Side-chain swaps in a minibinder directed at human CTLA-4

The target was human cytotoxic T-lymphocyte protein 4 (CTLA-4), with the sequence: HHHHHHGSGSENLYFQSEAIQVTQPSVVLASSHGVASFPCEYSPSHNTDEVRVTVLRQTNDQMTEVCATTFTEKNTVGFLDYPFCSGTFNESRVNLTIQGLRAVDTGLYLCKVELMYPPPYFVGMGNGTQIYVID

The starting minibinder had the sequence: MTEEERVIEFLQSLFEAIEQGKITPSEARRYIRDRLRRFQKNGGEPKTEEEKELFERAYRILQSR

Modelled complex:
Amino acid sequence: HHHHHHGSGSENLYFQSEAIQVTQPSVVLASSHGVASFPCEYSPSHNTDEVRVTVLRQTNDQMTEVCATTFTEKNTVGFLDYPFCSGTFNESRVNLTIQGLRAVDTGLYLCKVELMYPPPYFVGMGNGTQIYVID
Amino acid sequence: MTEEERVIEFLQSLFEAIEQGKITPSEARRYIRDRLRRFQKNGGEPKTEEEKELFERAYRILQSR
């Protein structure tokens, strides 16, 4: 007979696989002007028309959003409403730049990628880029 | 695939991601709201019991604040 609808989360093995994998470099050293650039890539592409990318900073057990944007084929330059973030999208790759970084901004930065349209919805998170900022 | 069917598929997959802990209901709220608006704009109505339950779940998340 049908088992309960409490298979939410980790109990369902075929939900363990990421539908997309997000990669980012492990370490980046910010320039002397407080600028760090690194790629955020996802695979497979799923031929998605709308991709939302969110940069998060992890401190202890807290995650805070640094910036976020939605890319499309018509709008491949993002983060326009963020003075410290910029990025461009091409073929499942986002080239991110964060500027204005100070030594206190040294930390782990994660790239979250959401495939928004057409369905299905997919989401993945990179393992993080440790950004070192040396004043 | 129609736009109505795309909204249904999006919501189904979004709820799977919520159940997997990959996105929280709070983070998903605006995605749900946007998709319900698209569905209504295209003249859609949930027709099957499965679709009605899906939309009831969506509305519960929007109201759960």

All structures were predicted, and every effect on binding described here came from a calculated assessment of the interface rather than from a measurement.

The first design made the swap Y31F in helix 2 of the binder, where the tyrosine hydrogen-bonded to target E114 and lay against target E114, M116 and Y121. Predicted affinity fell sharply relative to the starting sequence. No reliable binding pose emerged, but since phenylalanine lacks only the hydroxyl, the bond from that group to the E114 carboxylate was probably an important anchor.

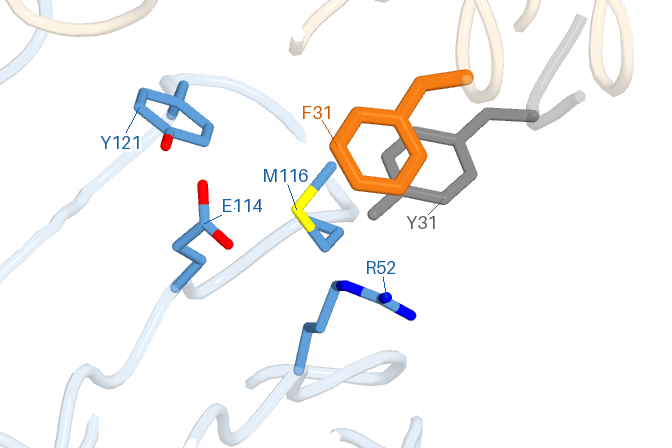
Y31F is shown with the old side chain in gray, the new one in orange, and target R52, E114, M116 and Y121 in blue. Each close-up shows one of several predicted models, with close polar atoms joined by dashes; the description keeps to bonds found in a majority of the models.

The next design combined R35E and R38Q in helix 2. Binder R35 hydrogen-bonded to the backbone of target M116, while R38 only grazed target E50 and Y117. The pair was strongly disfavored by the calculation, and the binder could not be placed with confidence. Glutamate cannot replace arginine as a donor to a backbone carbonyl, which may explain the loss, although neither swap was tried alone.

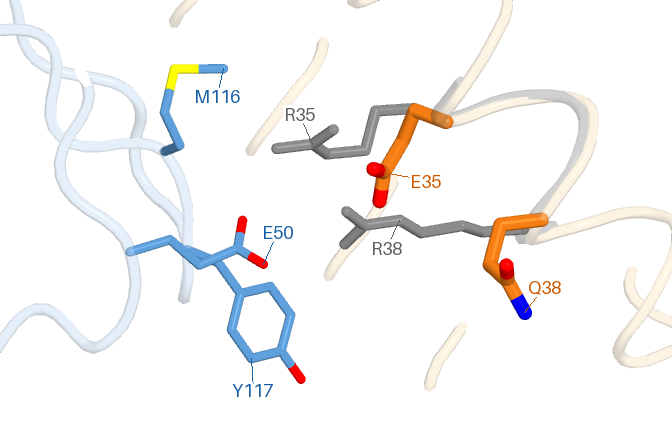
R35E and R38Q are laid onto the parent pose beside target E50, M116 and Y117.

R29Q altered a helix 2 arginine that had no persistent contact with the target. The design was far inferior by the score. Q29 made no lasting contact either, but the binder shifted: its R30 and R35 gained salt bridges to target E65 and E50, respectively, while its E3 lost a hydrogen bond to target Y117 and its F10 left target Y121. The new charge pairs apparently did not compensate for the disturbance around these tyrosines.

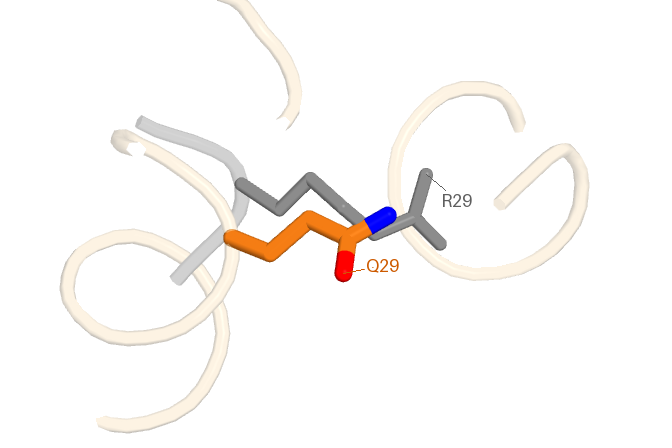
R29Q is shown with no target residue near enough to draw.

R6W and S13A were made together in helix 1. Binder R6 hydrogen-bonded to target Y117 and rested on Y117 and P119; binder S13 touched target P120 and Y121 and hydrogen-bonded to the Y121 backbone. The combination was predicted to be severely damaging and gave no dependable pose. Alanine lacks the serine hydroxyl, and a rigid indole may fit poorly where a flexible chain lay, so either swap could have been responsible.

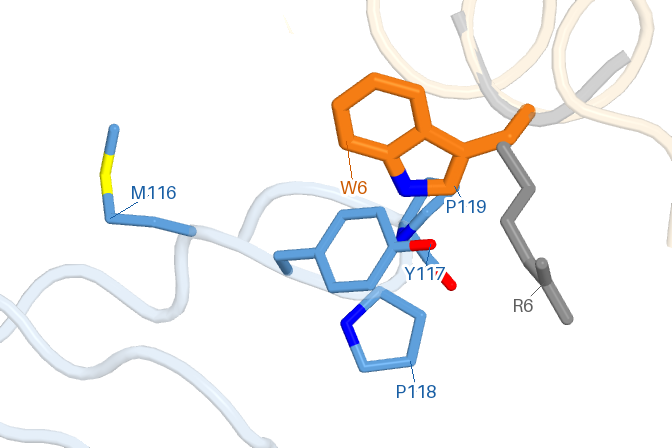
R6W is overlaid on the parent pose with target M116, Y117, P118 and P119.

Another design paired R6K, at the same contact with target Y117 and P119, with E49P, at a helix 3 position that had no steady target partner. Predicted affinity rose, and both swaps were carried forward into the parent sequence. K6 kept the hydrogen bond and packing of the arginine, as suits another long, positively charged chain, and P49 remained off the interface. The contacts therefore did not reveal which swap helped, or why.

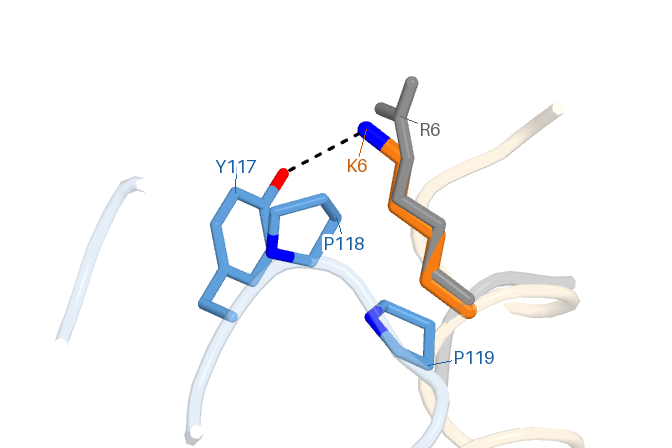
R6K is shown beside target Y117, P118 and P119.

K22Q changed the binder loop after helix 1, where the lysine lay against target V123. The calculation strongly disfavored it. Q22 rested on target Y121 instead, and in the shifted pose binder E3 and K6 lost their hydrogen bonds to target Y117 while binder E9 gained one. The long aliphatic stem of lysine may have held the binder in register by reaching the valine.

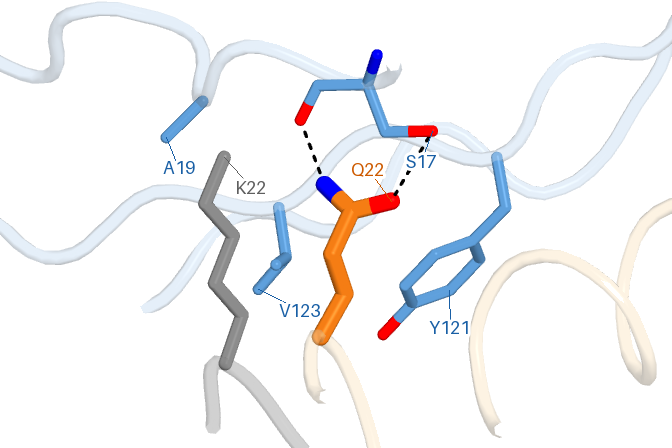
K22Q is shown with target S17, A19, Y121 and V123.

F10L and E27K replaced a helix 1 ring nestled against target M116 and Y121 and a helix 2 carboxylate salt-bridged to target K112. This design scored far below the parent sequence, and its pose was uncertain. Leucine offers less flat surface than phenylalanine, and a lysine at position 27 would face a like charge. Both were plausible costs, but their shares could not be separated.

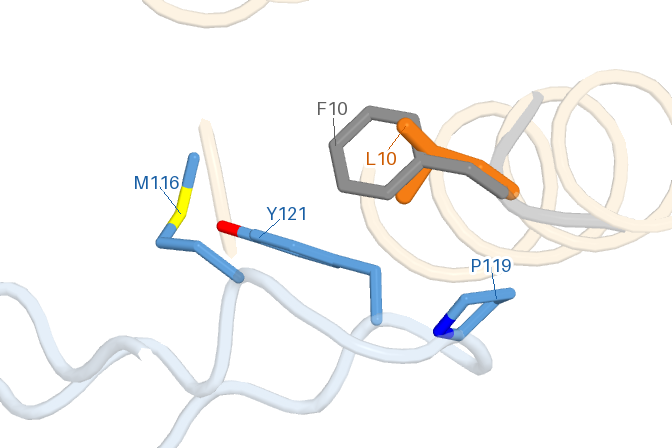
F10L is superimposed on the parent pose near target M116, P119 and Y121.

In helix 1, L14M exchanged a leucine that touched target Y121. Predicted affinity dropped steeply. Methionine still reached Y121, but the binder moved, bringing its E9 and F10 onto target Y117 and breaking the bonds from its E3 and K6 to that residue. The branched shape of leucine seemed to matter beyond hydrophobicity alone.

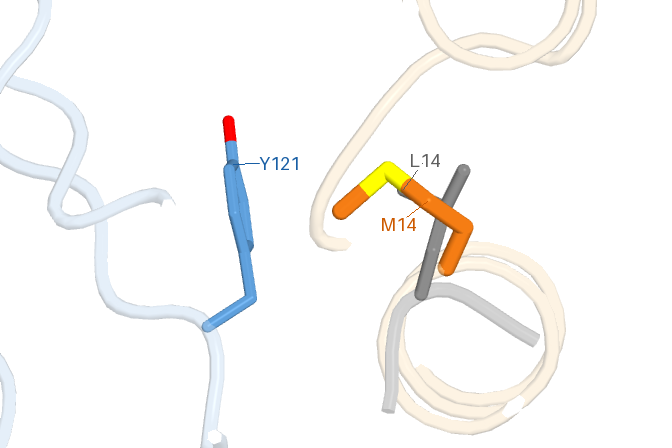
L14M is shown against target Y121, with the old binder laid onto the new pose.

F10D and K22N were then combined, altering the binder residues that met target M116 and Y121 and target V123, respectively. The swaps were predicted to be highly damaging, and no trustworthy complex was obtained. Burying aspartate against a methionine and an aromatic ring would be costly, and asparagine may be too short to reach the valine, though neither effect was isolated.

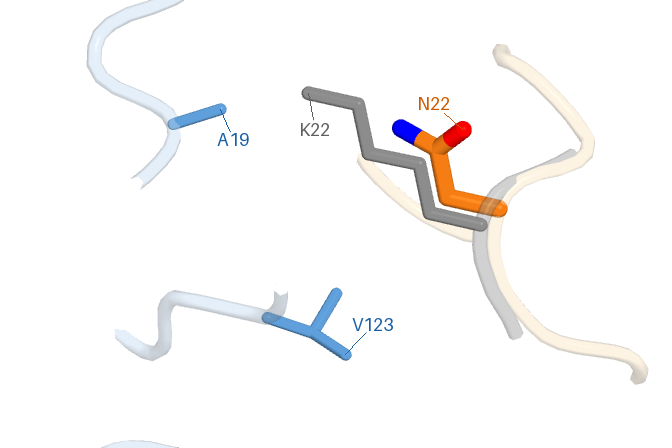
K22N is laid onto the parent pose next to target A19 and V123.

E19Q removed the charge from a helix 1 residue without a regular target contact. By the score, the design was much inferior to the parent sequence. Q19 also stayed clear of the target, so the contacts left this result unexplained.

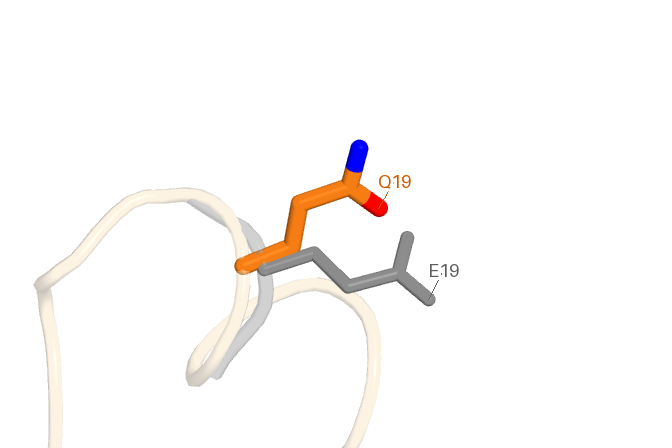
E19Q is shown with the old binder laid onto the new pose and no target residue in range.

Q63R added a charge near the end of helix 3, where the glutamine had no sustained contact with the target. The swap was predicted to be advantageous and joined K6 and P49 in the parent sequence. R63 formed no stable contact either. A positive charge near a helix C terminus can stabilize the helix, but any such indirect benefit remained conjecture.

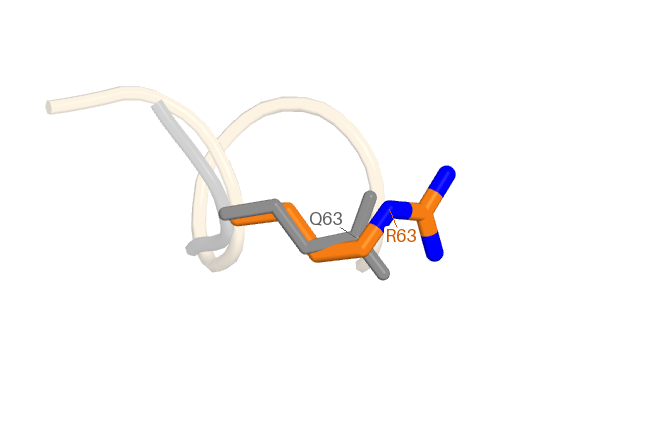
Q63R is shown without target residues, none being close enough.

E3R was next combined with K6R, which restored the original arginine. Binder E3 and K6 both hydrogen-bonded to target Y117, and K6 also leaned on Y117 and P119. Predicted affinity fell, though less steeply than in the earlier losses. R6 kept the contacts of the lysine, whereas R3 no longer engaged the target. The missing E3 bond was a likely cause, but the reversion may have contributed.

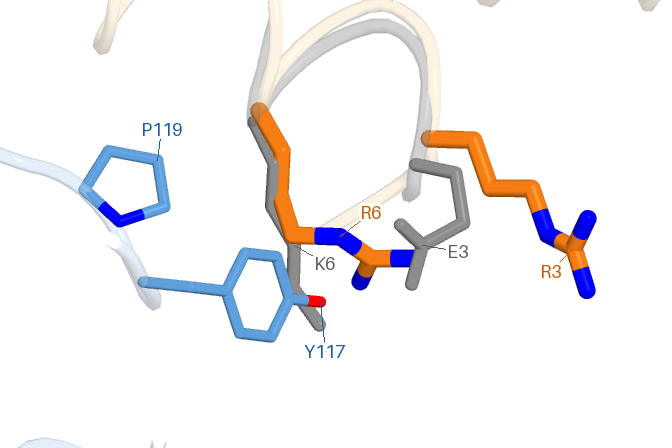
K6R and E3R are shown with target Y117 and P119.

S13V and R30Q changed the binder serine that touched target P120 and bonded to the Y121 backbone, along with a helix 2 arginine close to the like charge of target R52. The design was heavily disfavored by the calculation and had no well-defined pose. Any relief of repulsion was apparently outweighed. Valine, like alanine before it, lacks a hydroxyl, which suggested a need for the serine hydrogen bond, although position 13 was never changed alone.

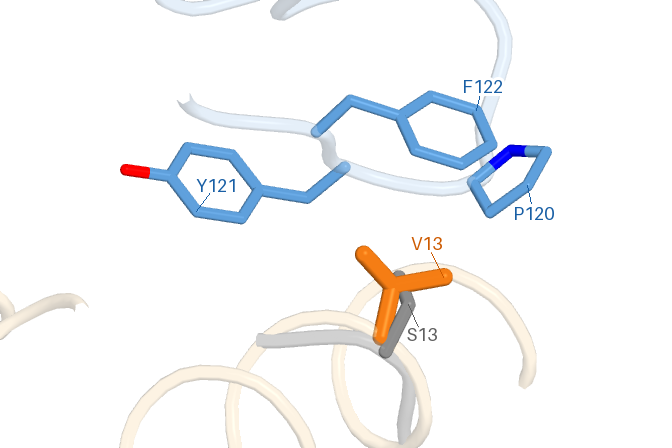
S13V is overlaid on the parent pose beside target P120, Y121 and F122.

K22Q was tried again, now in the parent sequence carrying R63, where the loop lysine still met target V123. Once more it was predicted to be very damaging. Q22 moved to target Y121, and the displaced binder lost the bonds from its E3 and K6 to target Y117. The repeat supported the inference that this loop contact helped position the far end of helix 1.

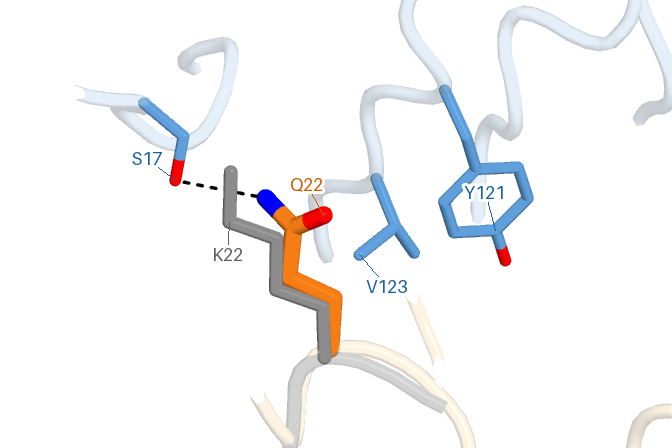
K22Q is shown with target S17, Y121 and V123, the old binder being laid onto the new pose.

L14M was also revisited in this background, replacing the leucine against target Y121. The score placed it far below the parent sequence. M14 retained that contact and binder K22 gained a bond to the Y121 backbone, but the pose shifted and binder E3 and K6 again lost their bonds to target Y117. The longer, unbranched side chain probably seated the helix differently.

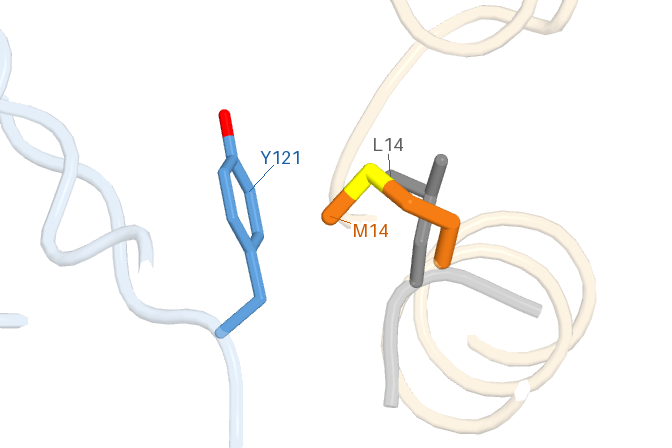
L14M is shown beside target Y121, with the old binder superimposed on the new pose.

E4V replaced a glutamate near the start of helix 1 that had no consistent target partner. Predicted affinity fell by a wide margin. V4 was likewise unengaged, so the contacts gave no explanation; the lower helix propensity of valine was one possibility.

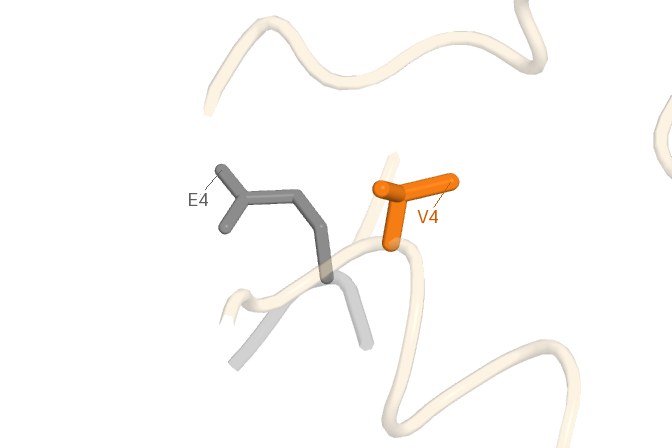
E4V is shown with the old binder laid onto the new pose and no target residue nearby.

The best design overall carried R6K, E49P and Q63R. It was superior to the start by the score, kept the same contacts in a confidently predicted interface, and had the sequence: MTEEEKVIEFLQSLFEAIEQGKITPSEARRYIRDRLRRFQKNGGEPKTPEEKELFERAYRILRSR

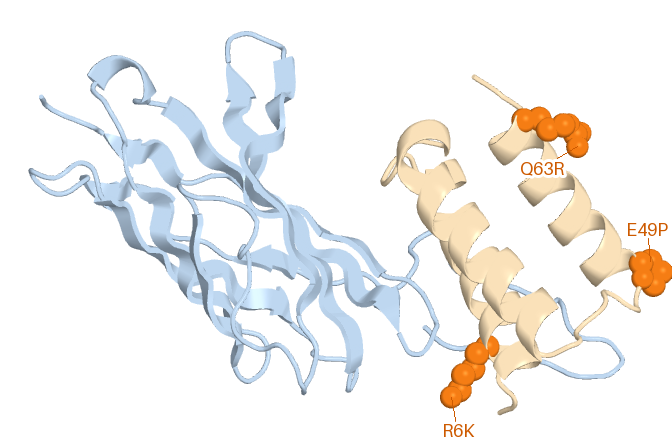
The whole final complex is shown with the target in pale blue, the binder in pale orange, and the side chains changed by R6K, E49P and Q63R as orange spheres.

The predictions favored a binder that covered the target stretch from M116 to Y121 with well-fitted nonpolar groups and secured it with hydrogen bonds. Binder F10, L14, A17, I23 and Y31 gathered around target Y121. Single swaps gave the clearest preferences: tyrosine at 31 to bond with target E114, branched leucine at 14, and lysine at 22 to reach target V123. Paired swaps suggested, less firmly, an acid at 3 and a long basic chain at 6 for target Y117, an aromatic ring at 10, an acid at 27 for target K112, and serine at 13 and arginine at 35 for the target backbone.

The calculation argued against removing these polar groups, placing charge in the nonpolar patch, or making even conservative swaps that shifted helix 1 on target Y117. Nor did it treat positions outside the interface as free to vary: it favored arginine at 63, but strongly disfavored the swaps tried at binder E4, E19 and R29.